# Substitutions in an antibody Fv against an HTH_3 transcriptional regulator

The target is an HTH_3 transcriptional regulator from Gemmata massiliana.

Target sequence: MSKKKRASPAVVEQLKAAITASGQSLNQLSAASGVHRGQLSRFMAGERDLTFASAGYICEALGVALDVPESLQLQSEQVEVDETEVKPTPKKKQKKK

Starting Fv, with heavy (HC) and light (LC) chains each numbered sequentially: VH: EVQLVQSGAEVKKPGESLKISCKGSGYTFTLSGIHWVRQAPGQRLEWMGSIFVGRGRTAYNQKFKDRFVFSLDTSVSTAYLQISSLKAEDTAVYYCARLYYFYFDYWGQGTTVTVSS VL: DIQMTQSPSSVSASVGDRVTITCSASQGIDKFLNWYQQKPGKAPKLLIYHASKLQSGVPSRFSGSGSGTDFTLTISSLQPEDFATYYCQYADGSGSTFGGGTKLEIK

Structure prediction before any mutation:
């Protein structure tokens, strides 16, 4: 079975673009993210994907995150919030797909 | 198709200013950086710096941090290089190029600048 | 700051010859070494990216190799249209550096 030619996922290309636009060398990004330079290098060269955790640490270093629409956010506890009286202590809610 | 189209040749006198344009088409302009490269007559390619279109962040080669200003107009997908207080040694061809995953995949055609009295 | 040392600065060769151009980085740059061809009066054209990947539309007689600090561009059988100046380049998110260029003259 030689099924190989799916287009690269948009999130992968977006992360490569963000790294390209970061203003940082791979050494600098490695230091900031804790992800080994070799993993970053191979990812940027298209030779290997990152683990999801490594991608997450890179995103944290870059100040980016998934933009999850409200329709897909976990609503297991949506506290009663009056926007005119909201206190600056948002509770940590369990996130679900 | 991706294209970078630069403004036409300029002939200037020392002390004047100029502004070179680089218009991108055929791709999402805001997802890339535009880099500027200078080539004086008979000389090597020389990286001048970059501007990242999505945020307007600039980075300059230290040699070019004075008198050279990069800017954008994203409404017309155009990057600009402004050179002030022109000197004879600014005589060169100026290229814009798109950085794509650590290589320049597309280049503008170049803008020839001649500075002479 | 990374410096790129390219050699030779010029080479004279005949059609059909194998030509090799080298590029050395002052520190490790992984595979992020690119090769460009520039003909007189024209913009540079990408030949090879990430050390060894051939850009679409570039003839297969061009090849690149290397990683770390030492890189090579090879033209396996020189053609008349290969008369040009060749540049190596390192680029990353922080900046870019070009080699000094190699002028290839056809004998």
């Amino acid at each position: 079975m030689s099924k190989k030619k799916r287009a690269s996922p948009a999130v992968v290309e977006q992360l490569k673009a963000a790294i390209t636009a970061s203003g940082q060398s791979l050494n600098q990004l490695s230091a900031a993210s804790g992800v080994h330079r070799g993993q970053l290098s191979r990812f940027m060269a298209g030779e290997r994907d990152l683990t999801f955790a490594s991608a997450g640490y890179i995103c944290e270093a870059l100040g980016v995150a998934l933009d999850v629409p409200e329709s897909l956010q976990l609503q297991s506890e949506q506290v009663e919030v009056d926007e005119t009286e909201v206190k600056p202590t948002p509770k940590k809610k369990q996130k679900k797909k | 198709e991706v294209q970078l189209v630069q403004s036409g040749a300029e002939v200037k006198k020392p002390g004047e200013s100029l502004k070179i344009s680089c218009k991108g088409s055929g791709y999402t302009f805001t997802l890339s950086g535009i880099h500027w490269v200078r080539q004086a007559p008979g000389q090597r390619l020389e990286w001048m710096g970059s501007i990242f279109v999505g945020r307007g962040r600039t980075a300059y080669n230290q040699k070019f941090k004075d008198r050279f200003v990069f800017s954008l107009d994203t409404s017309v997908s155009t990057a600009y290089l402004q050179i002030s207080s022109l000197k004879a040694e600014d005589t060169a061809v100026y290229y814009c190029a798109r950085l794509y995953y650590f290589y320049f995949d597309y280049w503008g055609q170049g803008t020839t600048v001649t500075v002479s009295s | 700051d990374i410096q790129m040392t390219q050699s030779p600065s010029s080479v004279s060769a005949s059609v059909g010859d194998r030509v090799t151009i080298t590029c050395s980085a002052s520190q490790g740059i992984d595979k992020f070494l690119n090769w460009y061809q520039q003909k007189p009066g024209k913009a540079p054209k990408l030949l090879i990216y990430h050390a060894s990947k051939l850009q679409s539309g570039v003839p297969s007689r061009f090849s690149g190799s290397g990683s770390g600090t030492d890189f090579t561009l090879t033209i396996s059988s020189l053609q008349p249209e290969d008369f040009a100046t060749y540049y190596c380049q390192y680029a990353d998110g922080s900046g870019s550096t070009f080699g000094g260029g190699t002028k290839l003259e056809i004998k």

All structures and binding changes here are computed predictions, not measurements.

## 1. HC Y101D

One would expect HC Y101D, in CDR-H3, to bind about as tightly as the starting sequence. The tyrosine hydrogen-bonds to target E13 and lies along K16 and A17, whereas aspartate only grazes this helix. HC Y100 picks up a bond to target E13, which may compensate. The parent sequence stands.

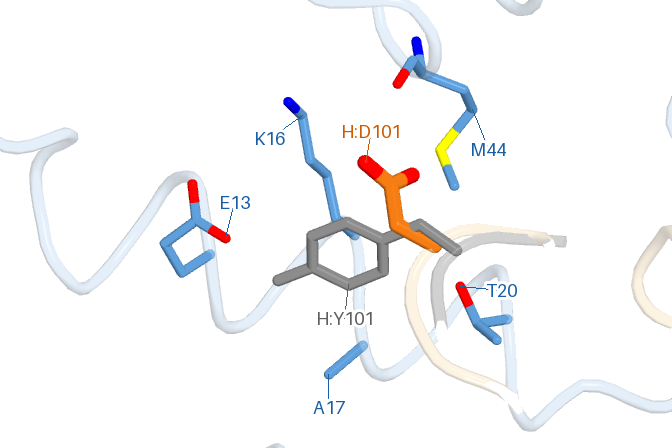
HC Y101D, old side chain gray and new orange, with target E13, K16 and A17 in blue. Each close-up shows one of several predicted models, with close polar atoms joined by dashes; a bond that most other predictions lack is treated as absent in the text.

## 2. HC R57Y

For HC R57Y, in CDR-H2, the predicted result is near parity with the parent sequence. Arginine hydrogen-bonds to the target S22 backbone and tyrosine finds no lasting contact, so that bond seems to contribute little. The substitution is not kept.

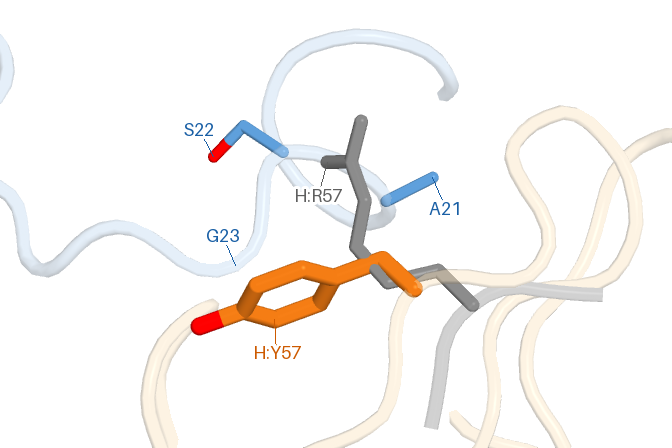
HC R57Y beside target A21, S22 and G23.

## 3. HC Y100S/LC S94D

With HC Y100S/LC S94D, in the CDR3 loops, the Fv is expected to bind worse. HC position 100 is peripheral either way. LC S94 rests against target Q24 and S25, which aspartate only skims, and neighboring LC G93 loses its backbone bond to target G23. Either substitution could be responsible, and both are dropped.

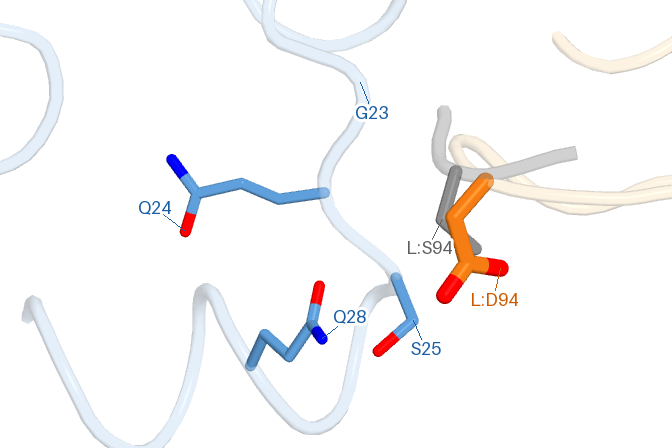
LC S94D with target G23, Q24, S25 and Q28.

## 4. LC F32L

The modelled effect of LC F32L, in CDR-L1, is improved binding. Leucine retains the ring's contacts with target S41, M44 and A45 but gives up L26. Elsewhere, HC F52 gains target S22 and G23 and HC F102 reaches target I19, while LC D30 loses its salt bridge to target R37. The smaller hydrophobe may let the Fv settle more comfortably. This becomes the parent sequence.

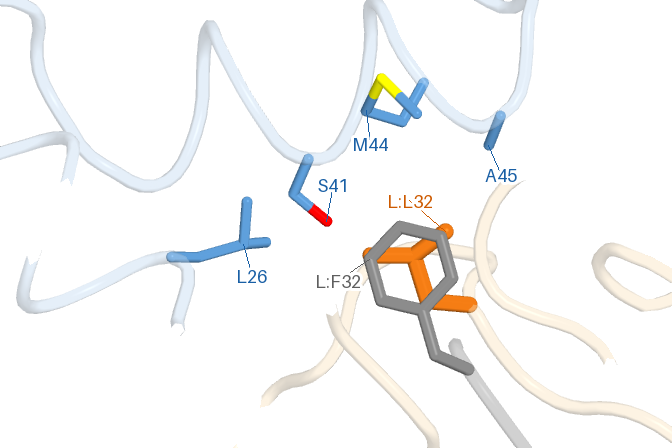
LC F32L among target L26, S41, M44 and A45.

## 5. HC F52M/L99I

HC F52M/L99I leaves predicted affinity essentially unchanged. Methionine in CDR-H2 still covers target A21 and G23, though not S22, and isoleucine in CDR-H3 meets target T20 as leucine does. These hydrophobic swaps appear to preserve the fit, and neither is adopted.

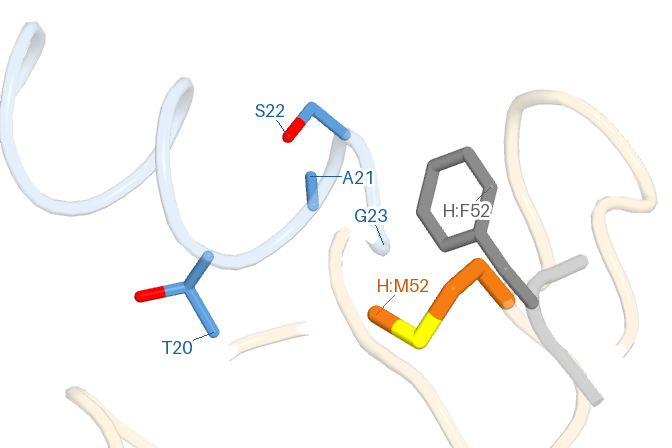
HC F52M alongside target T20 through G23.

## 6. HC F102R/LC D92N

One would expect HC F102R/LC D92N to bind far more weakly. In the parent sequence, HC F102 nestles among target I19, T20, L26 and M44, and LC D92 hydrogen-bonds to the target L26 backbone. The variant cannot be placed reliably. A charge in that hydrophobic patch is a plausible cause, though the substitutions are not separated here. Both are discarded.

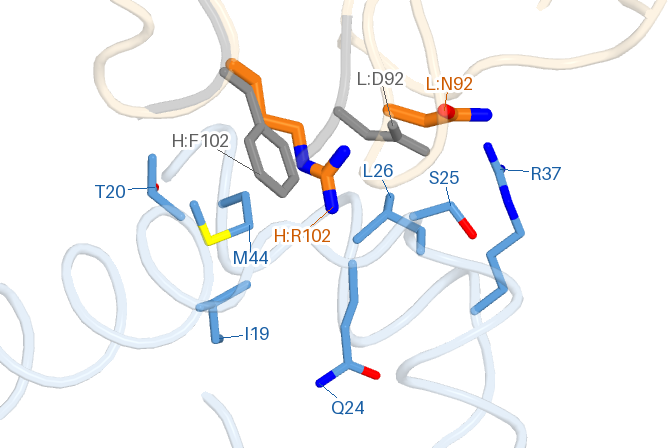
HC F102R/LC D92N overlaid on the parent pose, with target I19, T20, L26 and M44.

## 7. LC D30R

For LC D30R, in CDR-L1, the computed result is a large loss of binding. The parent aspartate now hydrogen-bonds to target S41 and forms a salt bridge with R42. The variant has no dependable binding geometry, so repulsion from target R42 is only an inference. Aspartate stays.

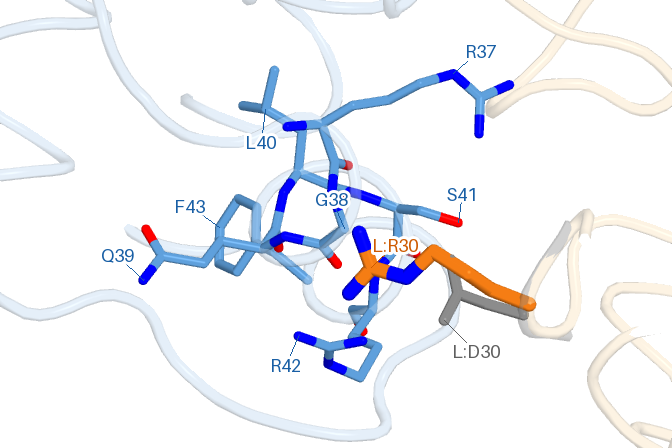
LC D30R overlaid on the parent pose, with target R37, S41 and R42.

## 8. HC G54Y/R57K

With HC G54Y/R57K, in CDR-H2, the Fv is predicted to bind better. Where glycine has no stable contact, tyrosine leans against target S22 and hydrogen-bonds to the L62 backbone. Lysine replaces a now loosely engaged arginine, running along target G23 and Q24 to bond with Q28. The broader footprint probably helps, although neither substitution can take sole credit. Both enter the parent sequence.

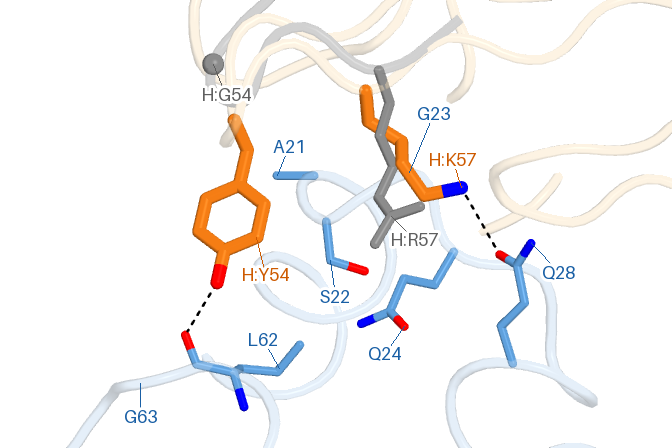
HC G54Y/R57K with target S22, G23, Q24, Q28 and L62.

## 9. HC R55H

The predicted effect of HC R55H is reduced binding. Arginine merely brushes target A61 and L62, and histidine makes no persistent contact. However, HC Y54 loses its hold on target S22 and L62, and HC K57 its packing against target G23, suggesting that arginine helps position CDR-H2. It is retained.

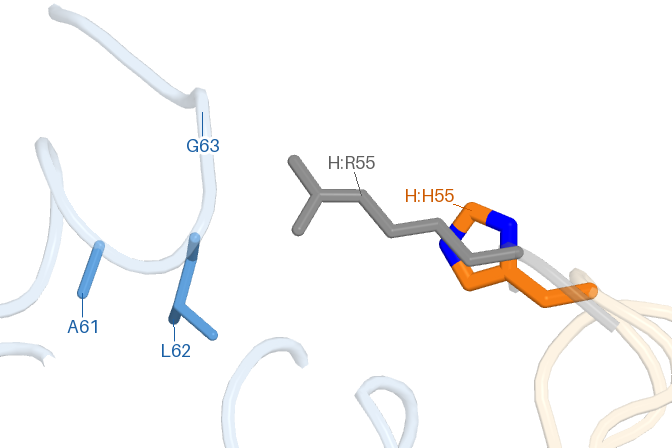
HC R55H near target A61, L62 and G63.

## 10. LC D30K

LC D30K sharply decreases modelled affinity. Lysine lies against target G38, S41 and R42, but the hydrogen bond is gone and like charges replace the salt bridge. Adjacent LC K31 also loses its salt bridge to target E47. As with arginine, charge reversal is the likely problem, and the parent sequence stands.

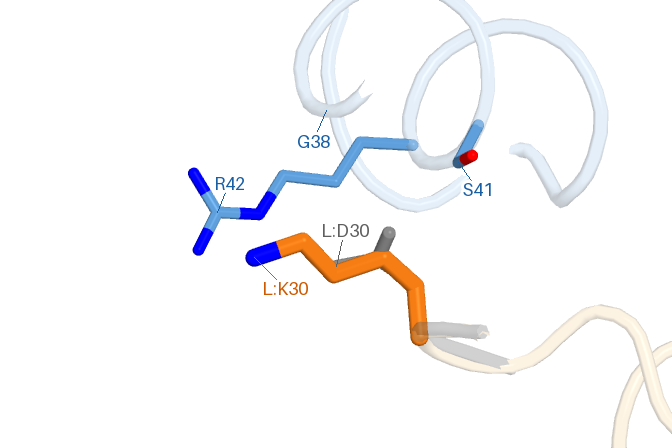
LC D30K with target G38, S41 and R42.

## 11. HC Y101N/LC H50W

One would expect HC Y101N/LC H50W to bind more weakly. Asparagine gives up tyrosine's backbone bond to target E13 and close fit against K16 and A17. Tryptophan, in CDR-L2, extends histidine's contact with target A45 to M44, but LC K53 loses its bond to the target A45 backbone. The tolerance of HC Y101D in an earlier background casts some suspicion on tryptophan, without isolating it. Neither is kept.

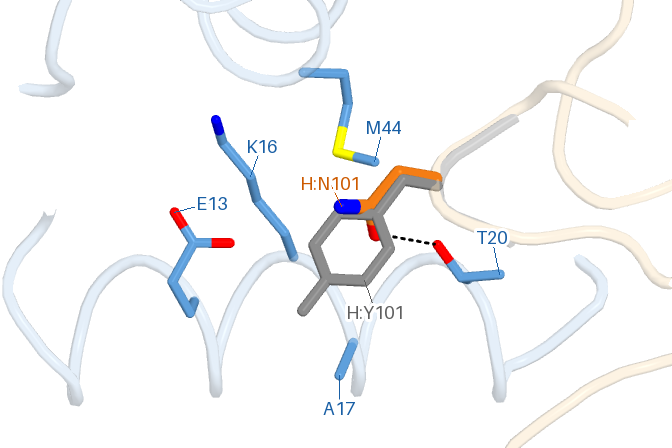
HC Y101N beside target E13, K16 and A17.

## 12. LC D92A

For LC D92A, in CDR-L3, the prediction is a large loss of binding. Aspartate sits against target S25 and hydrogen-bonds to the L26 backbone, while alanine offers only nonpolar contact with L26. LC G93 and LC S94 lose their hydrogen bonds too, so aspartate appears to anchor the loop. It stays.

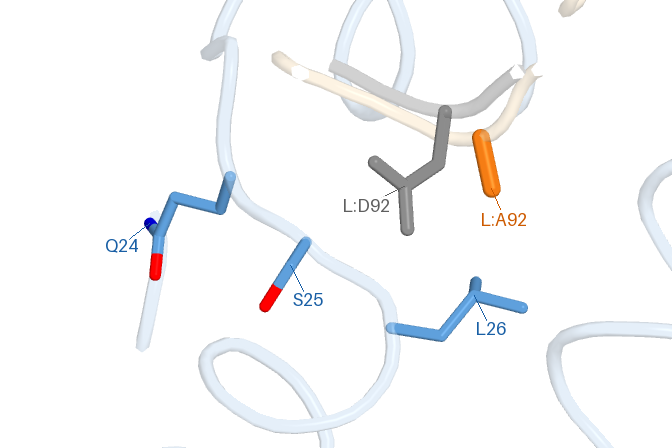
LC D92A with target Q24, S25 and L26.

## 13. HC F52H

With HC F52H, the Fv is expected to bind better. Histidine keeps a ring against target G23 and hydrogen-bonds to the A21 backbone, which phenylalanine cannot do. A polar ring plausibly suits the exposed backbone at this helix end. HC F102 also regains target T20. The substitution joins the parent sequence.

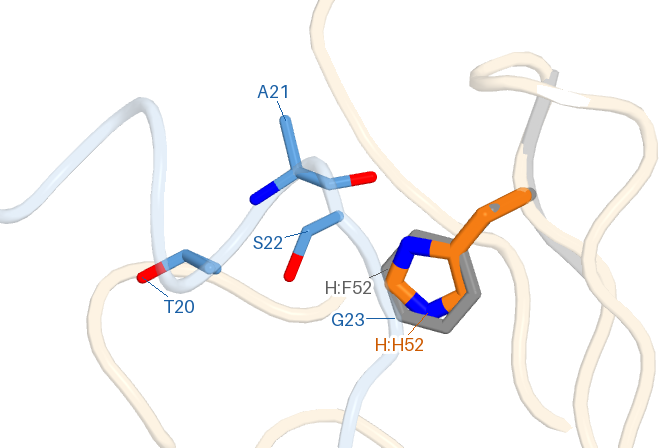
HC F52H alongside target T20 through G23.

## 14. LC D30W

The computed effect of LC D30W is reduced binding. Tryptophan spreads over target R37, G38 and S41 but forfeits aspartate's polar interactions, and LC L32 comes away from target M44 and A45. The penalty is milder than with lysine or arginine, perhaps because no positive charge is added. The design is set aside.

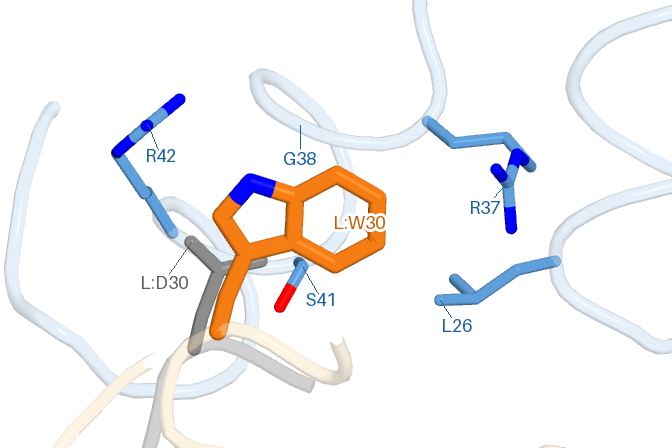
LC D30W among target R37, G38, S41 and R42.

## 15. LC S94N

LC S94N lowers predicted affinity. Asparagine still contacts target Q24 and S25 but lacks serine's hydrogen bond to the S25 backbone. The short hydroxyl side chain seems to fit this spot better, and serine remains.

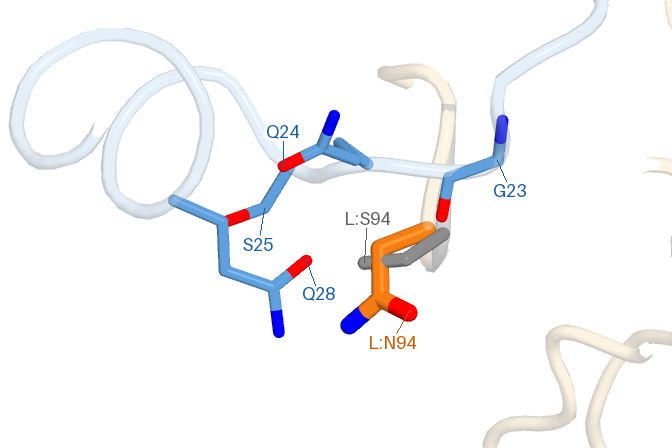
LC S94N with target Q24, S25 and Q28.

## 16. LC G93L

One would expect LC G93L to bind far more weakly. Glycine makes a main-chain hydrogen bond with the target Q24 backbone, and the leucine variant yields no trustworthy placement. Such a close approach may leave no room for a side chain, or may require glycine's backbone freedom. Glycine is kept.

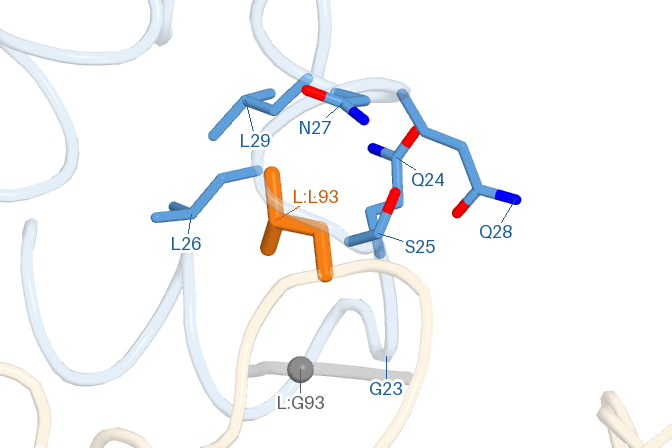
LC G93L overlaid on the parent pose, with target G23 through L29.

## What this target wants from a binder

The best design carries HC F52H/G54Y/R57K and LC F32L. Its interface is confidently modelled, and its predicted binding is far better than at the start.

Final sequence: VH: EVQLVQSGAEVKKPGESLKISCKGSGYTFTLSGIHWVRQAPGQRLEWMGSIHVYRGKTAYNQKFKDRFVFSLDTSVSTAYLQISSLKAEDTAVYYCARLYYFYFDYWGQGTTVTVSS VL: DIQMTQSPSSVSASVGDRVTITCSASQGIDKLLNWYQQKPGKAPKLLIYHASKLQSGVPSRFSGSGSGTDFTLTISSLQPEDFATYYCQYADGSGSTFGGGTKLEIK

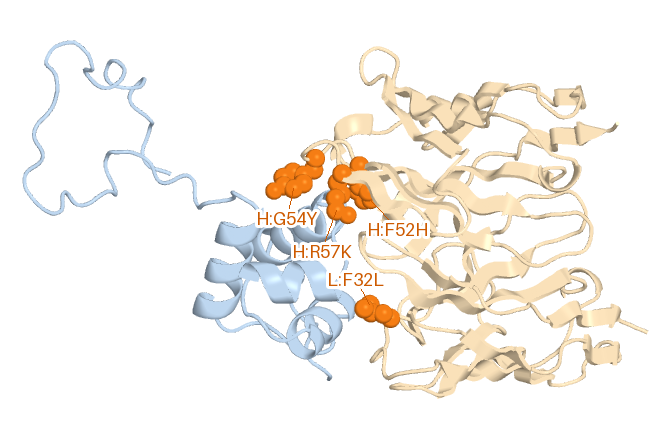
The final complex, target pale blue and Fv pale orange, with substituted side chains as orange spheres.

The predictions favor a hydrophobic center, with HC F102 among target I19, T20, L26 and M44, an aliphatic residue at HC 99 against target T20, and leucine over phenylalanine at LC 32.

Around it, they favor hydrogen bonds to the target's backbone. In CDR-L3, that means aspartate, glycine and serine at LC 92 to 94, facing target Q24 through L26. In CDR-H2, it means histidine at HC 52 and the HC Y54/K57 pair, apparently supported by HC R55. Charges are best matched, with LC D30 opposite target R42 and LC K31 opposite target E47.

The clearest things to avoid are positive charge at LC 30, loss of the hydrogen-bond acceptor at LC 92 and bulk at LC 93. Charge at HC 102 also looks unfavorable, though that rests on a paired substitution.